Fitting a minibinder to an archaeal HAD family hydrolase

The surface this binder covers belongs to a HAD family hydrolase from a Candidatus Bathyarchaeota archaeon. It consists of helices and a loop, with hydrophobic side chains set among acidic ones. The binder is an 85-residue helical miniprotein that meets it mainly through its second and third helices.

Target sequence, possibly a single domain of the protein: MPRMIRWRIDLMDAIVVDIDDTIIDTERRRHAAWCRVLGREIPRQEVESQGSWEILRKYAFSNRKVWEKFWMLTLCIEEGGVDLIELDRPIPHASKVLQNWSKNYKLIYLTGRTENMRQLTLDELGKFGFPTHKADLEMFTLNDWMNYFSSQSSAVETRSMLFSKILKRYNVIRVVDDYPDFFAAYRKHPVPDKVGMLRKNRFSPQDYLANGATRVVENWIQLSVQ

Starting binder: SRRARIERLRRKLRRLVKRIGEGDPELILEIMEVLVEYASLARDREVQREEARLLSDLMKAARGSPEEREKARREVERFLEKVDR

A model of the two together, with the target as the first chain:
Amino acid sequence: MPRMIRWRIDLMDAIVVDIDDTIIDTERRRHAAWCRVLGREIPRQEVESQGSWEILRKYAFSNRKVWEKFWMLTLCIEEGGVDLIELDRPIPHASKVLQNWSKNYKLIYLTGRTENMRQLTLDELGKFGFPTHKADLEMFTLNDWMNYFSSQSSAVETRSMLFSKILKRYNVIRVVDDYPDFFAAYRKHPVPDKVGMLRKNRFSPQDYLANGATRVVENWIQLSVQ
Amino acid sequence: SRRARIERLRRKLRRLVKRIGEGDPELILEIMEVLVEYASLARDREVQREEARLLSDLMKAARGSPEEREKARREVERFLEKVDR
């Protein structure tokens, strides 16, 4: 009996890629946002080596208003935040690898950036040479942000819901992300290639693998053989 | 079309903004979502900056006093006057 492929098999093969700190270095923007909301200069290495919750706890004693203000700036829900985007830098080699992948795969950016940043994000991706034509950009809603504000586990659940929506439309063969906790969202699904992009200043390879990454790479050069 | 979508969003925004004083956080969230779509169609960095400022005012209004809601209403109405043709 011939194996006829049905319309579920008709789904186009796709690669899902996170944006912030996976293909775009946002450390400078986050550092500037922290200095502004704290009203003081903090060392850049604090931002490089720690998560935002740790910085909030250390410098603002977990103050909710400071936390919200920081996110409003970094998500461009505050006027000054829009100008801080110019501080972002491309992560080396990422655009070249993604351009190569886009020849044979649907490319889908999945980001915790909120919908108000859509055009700003497309402009930034284009400026840095990332594929945008025929690529999809999946973003958090402003309501998702409000839920995220409450806890890190809410961000994992929101990422999982967005990822599930992508899986209804595409055969996802690879996901790439720098944040170990998000692999808990991806492990629920049969994606054969779950790639952790190592943030060596904050995490170890085991942090990714324990949450369901299938492999960990140190840089985009290690993905360039595709 | 883009022009038709912009006009539809303007009309929706005018209807919703009149209700800011009700203090309904879901209404304010809806206003914010309409602004986001409107600004994305404009493709103008200055409009995006103004959108960010309005979103900040609306966030304050969602949790805030009647005075903060009235400020947000005035700022959205002022924005609509600027884009009225």

The structures are computed, and so is the direction of every change in binding; no measurement has confirmed them. Each mutant carries one or more swaps in the binder and is compared with the working design, the best one so far.

What does A62R do at a third-helix position where alanine has no steady contact with the target? Predicted binding is essentially unchanged. The arginine reaches target M146, and binder R53 picks up contact with target E79, but these additions seem too peripheral to matter. The starting binder remains the working design.

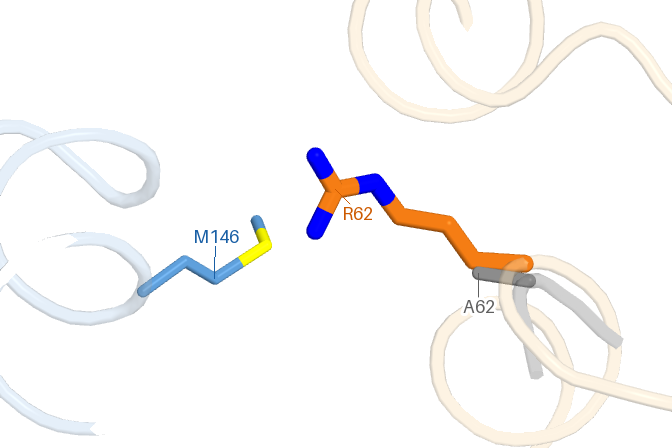
A62R beside target M146, with the old side chain gray, the new one orange and target residues blue. Here and below, any dashes link polar atoms that lie close in one sampled model; the text goes by what most predictions agree on, which may be fewer bonds.

Binder L55, also in the third helix, rests against target I77 and N116, so how does L55Y fare? Predicted binding is stronger. Tyrosine keeps those neighbors and extends to target L142, which suggests that its larger ring covers hydrophobic surface beyond leucine's reach. L55Y joins the working design.

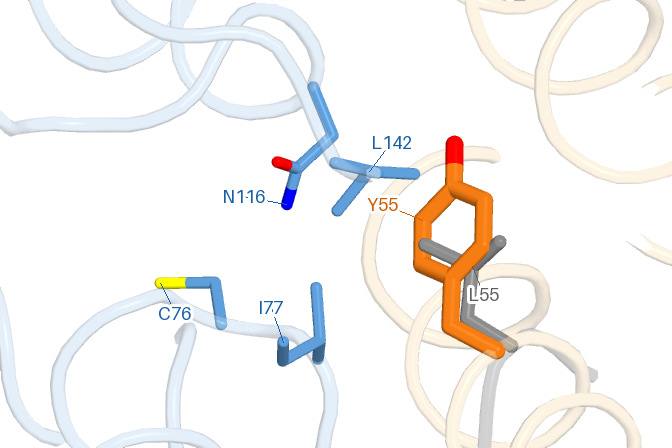
L55Y among target C76, I77, N116 and L142.

Next door, binder S56 lies against target E78 and hydrogen bonds to it. What follows from S56E? Predicted binding is sharply reduced, and the model finds no reliable placement for the binder. Glutamate probably brings too much length, as well as a negative charge, to a spot beside the acidic target loop. The swap is dropped.

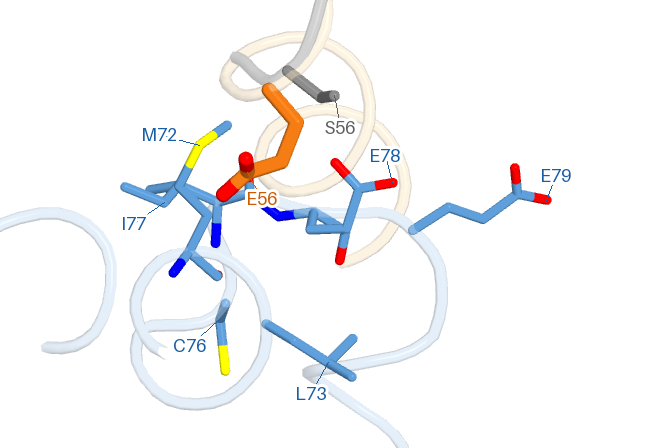
S56E with target M72, I77, E78 and E79.

In the working design, binder A62 only grazes target M146. What is the effect of A62V? It is predicted to be neutral and is not kept. Valine makes fuller contact with M146, while binder S56 loses its packing against target E78. As with arginine, reaching M146 from here appears to earn little.

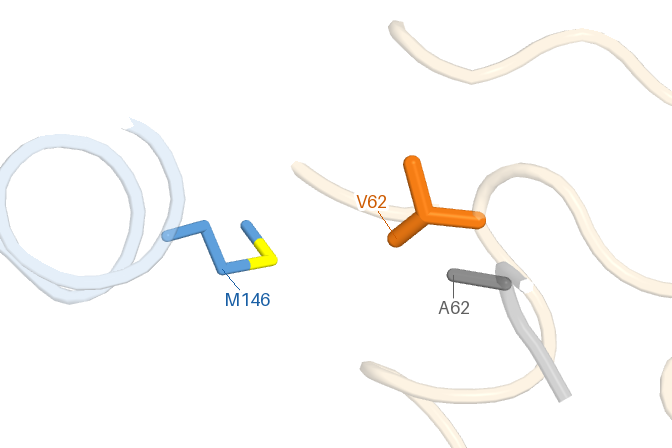
A62V next to target M146.

How does V36D + R49N + S56D + R63K fare? Binder V36, in the second helix, touches target E115 and N116. Binder R49 lies on target V82 and pairs with D83, while binder S56 and R63 engage target E78 and E68, respectively.

By the model, this mutant is much less likely to bind, and it is set aside without a dependable bound structure. Both new aspartates would face glutamates, and asparagine cannot form a salt bridge. Any of these changes could contribute.

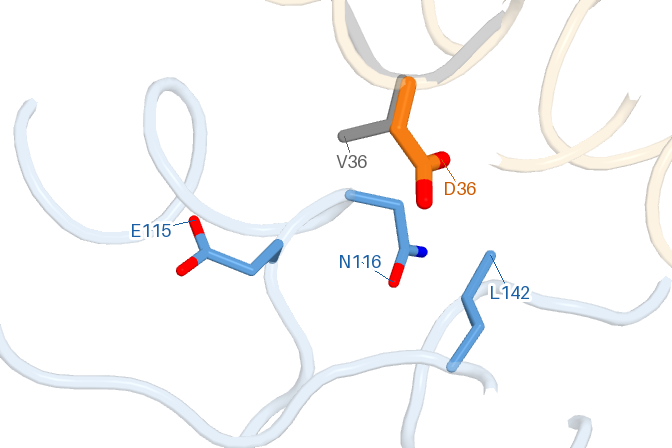
V36D with target E115, N116 and L142.

Consider L29M + R45H + R49F + M59L. Binder L29 touches target N143, and binder M59 touches target I77 and M146. Binder R45 lies along target V82 and L120 and pairs with E86, near the bridge from binder R49 to target D83. What happens?

Predicted binding is far weaker, the arrangement of the complex is uncertain, and the working design stands. Phenylalanine is uncharged and histidine mostly so, making lost salt bridges a plausible cause, though no swap is isolated.

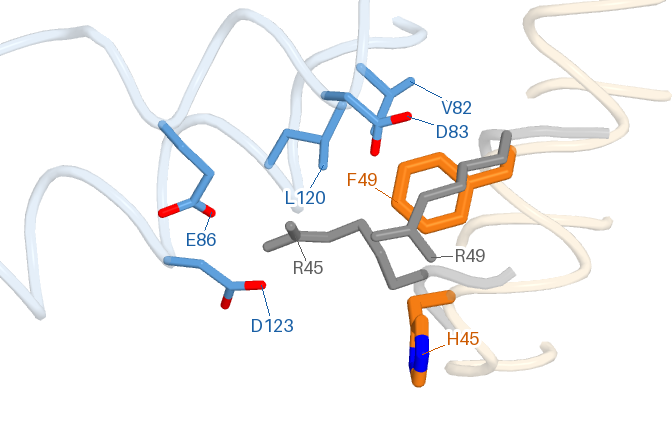
R45H and R49F with target V82, D83, E86, L120 and D123.

Binder A52 sits lightly against target residues C76 to E79 and V82, and binder R53 brushes target E79. Binder Y55 spans target I77, N116 and L142, with binder S56 bonded to target E78. What comes of A52L + R53K + Y55F + S56F?

The combination is predicted to be strongly deleterious and is discarded, with no credible docking to inspect. The swaps at 53 and 55 are conservative, so suspicion falls on the added bulk at 52 and 56, facing the target loop.

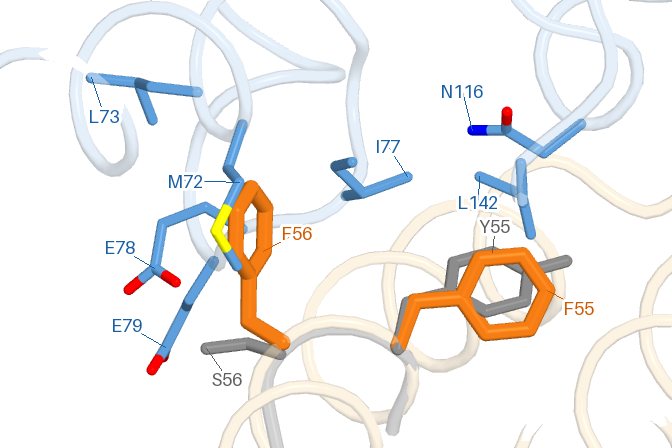
S56F and Y55F with target M72, I77, E78, N116 and L142.

What about A52L alone, replacing the methyl group that skims that loop and target V82? Predicted binding again falls steeply, and the binder has no well-defined position. This rejected swap could account for the previous result by itself. Alanine's light contacts probably reflect a close approach with no room for leucine.

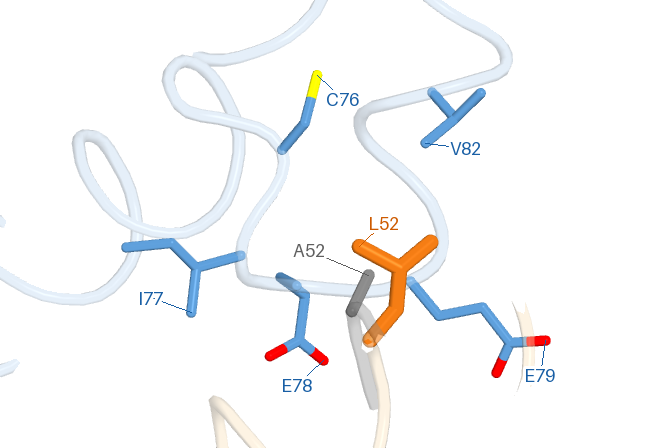
A52L against target C76, I77, E78, E79 and V82.

What results from L29Q + R45K + S56P + R63E, which alters the binder residues contacting target N143, E86, E78 and E68, respectively? Predicted binding is greatly reduced, no convincing complex emerges, and the mutant is dropped. Proline may distort the third helix, and glutamate at 63 would turn attraction to target E68 into repulsion. Their separate effects remain unknown.

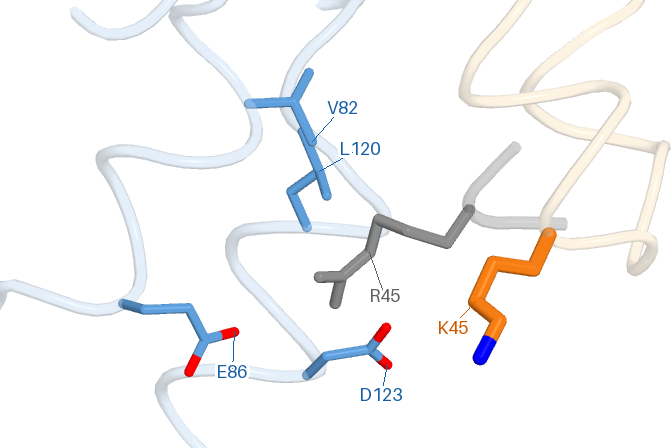
R45K with target V82, E86, L120 and D123.

In S1G + G21D + V36A + R85Q, only binder V36 starts with steady contacts, to target E115 and N116. The other positions lie at the chain ends and in the first helix. How does this mutant compare?

It is far less likely to bind, by the model, which cannot place it with assurance, so it is not retained. Trimming valine may remove useful packing, but the other swaps could affect the fold, and all three make the binder's net charge more negative or leave it as it is.

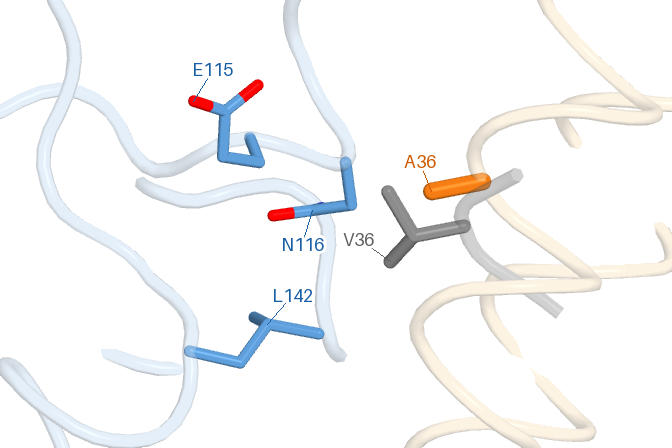
V36A with target E115, N116 and L142.

Binder M32, in the second helix, leans on target L142. What does M32Q do? Predicted binding is much weaker, with no trustworthy binding mode, and methionine stays. Glutamine is similar in length but ends in a polar amide, so this spot likely needs a nonpolar partner for the target's leucine.

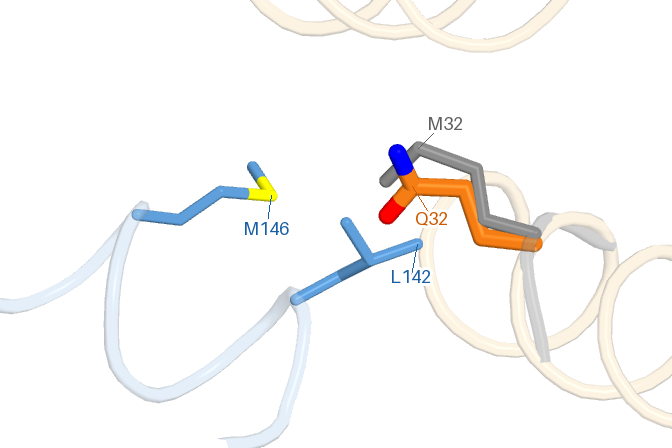
M32Q near target L142 and M146.

What is the result of R45K + A52L + A62G + R63Q? These swaps change the binder arginines paired with target E86 and E68, and the alanines grazing the target loop and M146. The set is predicted to be highly deleterious, leaves the complex poorly defined, and is abandoned. Since A52L has a comparable effect alone, little can be learned about its companions.

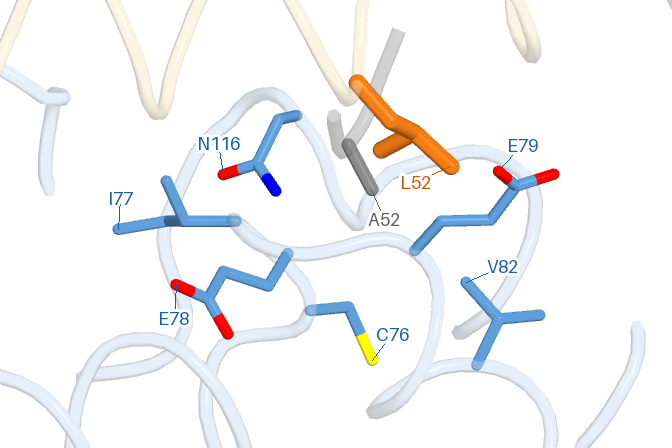
A52L with target C76, I77, E78, V82 and N116.

Take L29I + Y55L + M59V + K60R. Binder L29 contacts target N143, binder Y55 meets target I77, N116 and L142, and binder M59 meets target I77 and M146. Binder K60 has no steady partner. Which way does the prediction move?

Predicted binding is improved, and all four swaps enter the working design. Binder I29 still touches target N143, while the restored L55 keeps I77 and N116 but gives up L142. Binder V59 now meets target M72 and W145, R60 has no steady contact, and V36 loses target E115. Valine may seat better on the hydrophobic patch, although the gain belongs to the group. Tyrosine at 55 is evidently dispensable in this setting.

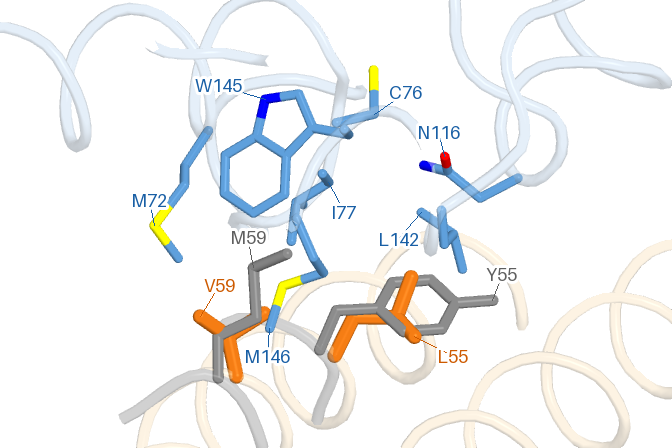
M59V and Y55L with target M72, I77, N116, L142, W145 and M146.

How does M32L + V36L + R49Y + R53N fare? Binder M32 and V36 touch target L142 and N116, respectively, binder R49 lies on target V82 and bridges to D83, and binder R53 grazes target E79.

Predicted binding drops heavily, no reliable interface is found, and the mutant is left behind. Removing two positive charges near target acids may be responsible, or the leucines may fit poorly despite being hydrophobic.

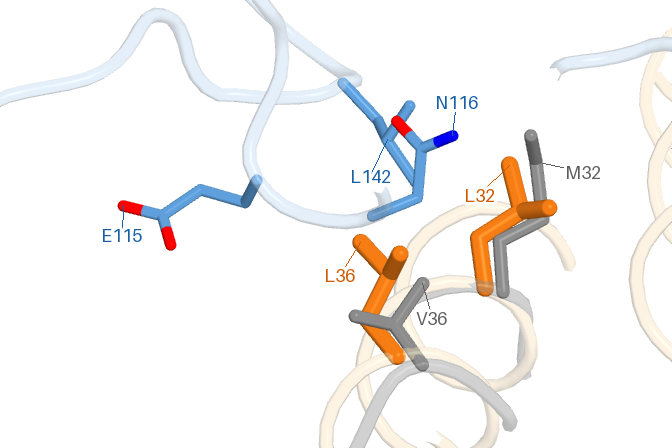
V36L and M32L with target E115, N116 and L142.

Binder S56 still lies against target E78 and hydrogen bonds to it. What happens with S56G? Predicted binding is far stronger, and the swap is carried forward. The backbone of G56 hydrogen bonds to that of target I77, a link serine also made in the starting complex. Binder A52 now presses against target C76 and forms a backbone hydrogen bond with E78.

Removing the side chain probably lets the helix settle closer to the loop. That fits the poor predictions for every mutant with glutamate, aspartate, phenylalanine or proline here, though only glutamate was tried alone.

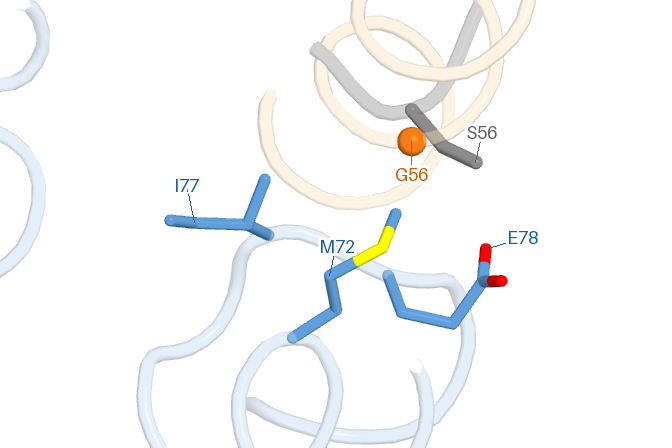
S56G with target M72, I77 and E78.

What does E51L change, where the binder's glutamate has only glancing contact with target N116? Predicted binding stays about the same, and the swap is not adopted. Leucine touches N116 just as lightly, and binder R45 loses a salt bridge to target D123. The position seems too marginal for a hydrophobic group to pay off.

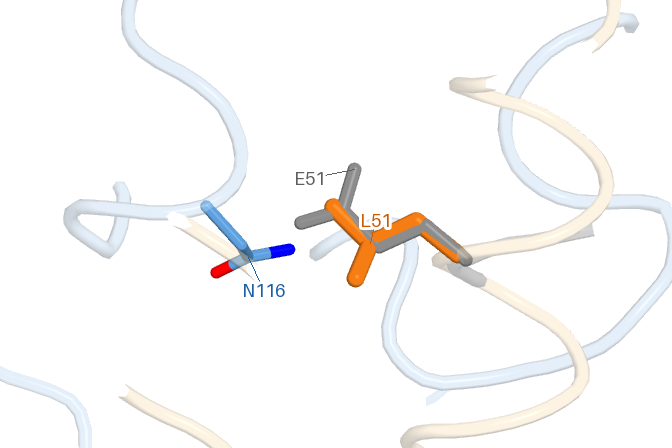
E51L beside target N116.

Binder S40, in the second helix, has no steady target partner. How does S40G turn out? It is predicted to be neutral, and serine stays. Glycine makes no steady contact either, presumably because there is no nearby target backbone to approach.

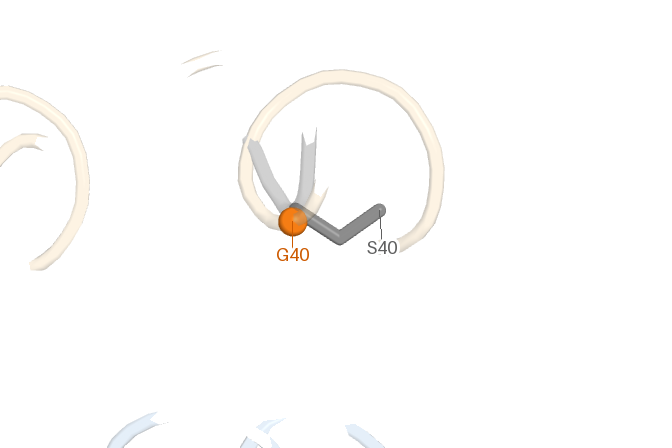
S40G, with no target residue close enough to be drawn.

The best design overall differs from the start by L29I + S56G + M59V + K60R. Its predicted binding is much stronger, and its interface is modelled with confidence.

Final binder: SRRARIERLRRKLRRLVKRIGEGDPELIIEIMEVLVEYASLARDREVQREEARLLGDLVRAARGSPEEREKARREVERFLEKVDR

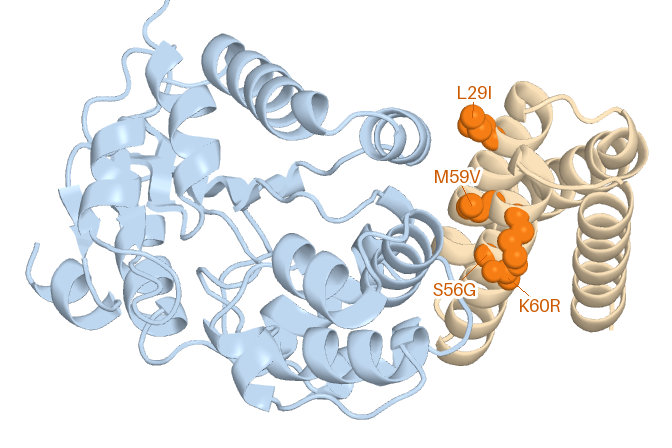
The whole final complex, with the target pale blue, the binder pale orange and side chains that differ from the start as orange spheres.

Above all, the predictions favor small binder residues facing the target loop from C76 to E79. Alanine at 52 and glycine at 56 accompany backbone hydrogen bonds to target E78 and I77. Nonpolar residues fill out the interface: binder M32 on target L142, V36 on N116, L55 on I77 and N116, and V59 on M72, W145 and M146. Binder Q48 adds contact with target L120.

Around these, the favored design meets the target's acids with arginine. Binder R45 pairs with target E86 and D123, R49 with D83, R60 with E78, and R63 with E68, while R53 lies against E79. None of these arginines was swapped alone, so their individual worth is uncertain.

The swaps tried singly at binder positions 40, 51 and 62 make little predicted difference. The clearest things to avoid are bulk at 52, a large or acidic side chain at 56, and a polar replacement for M32.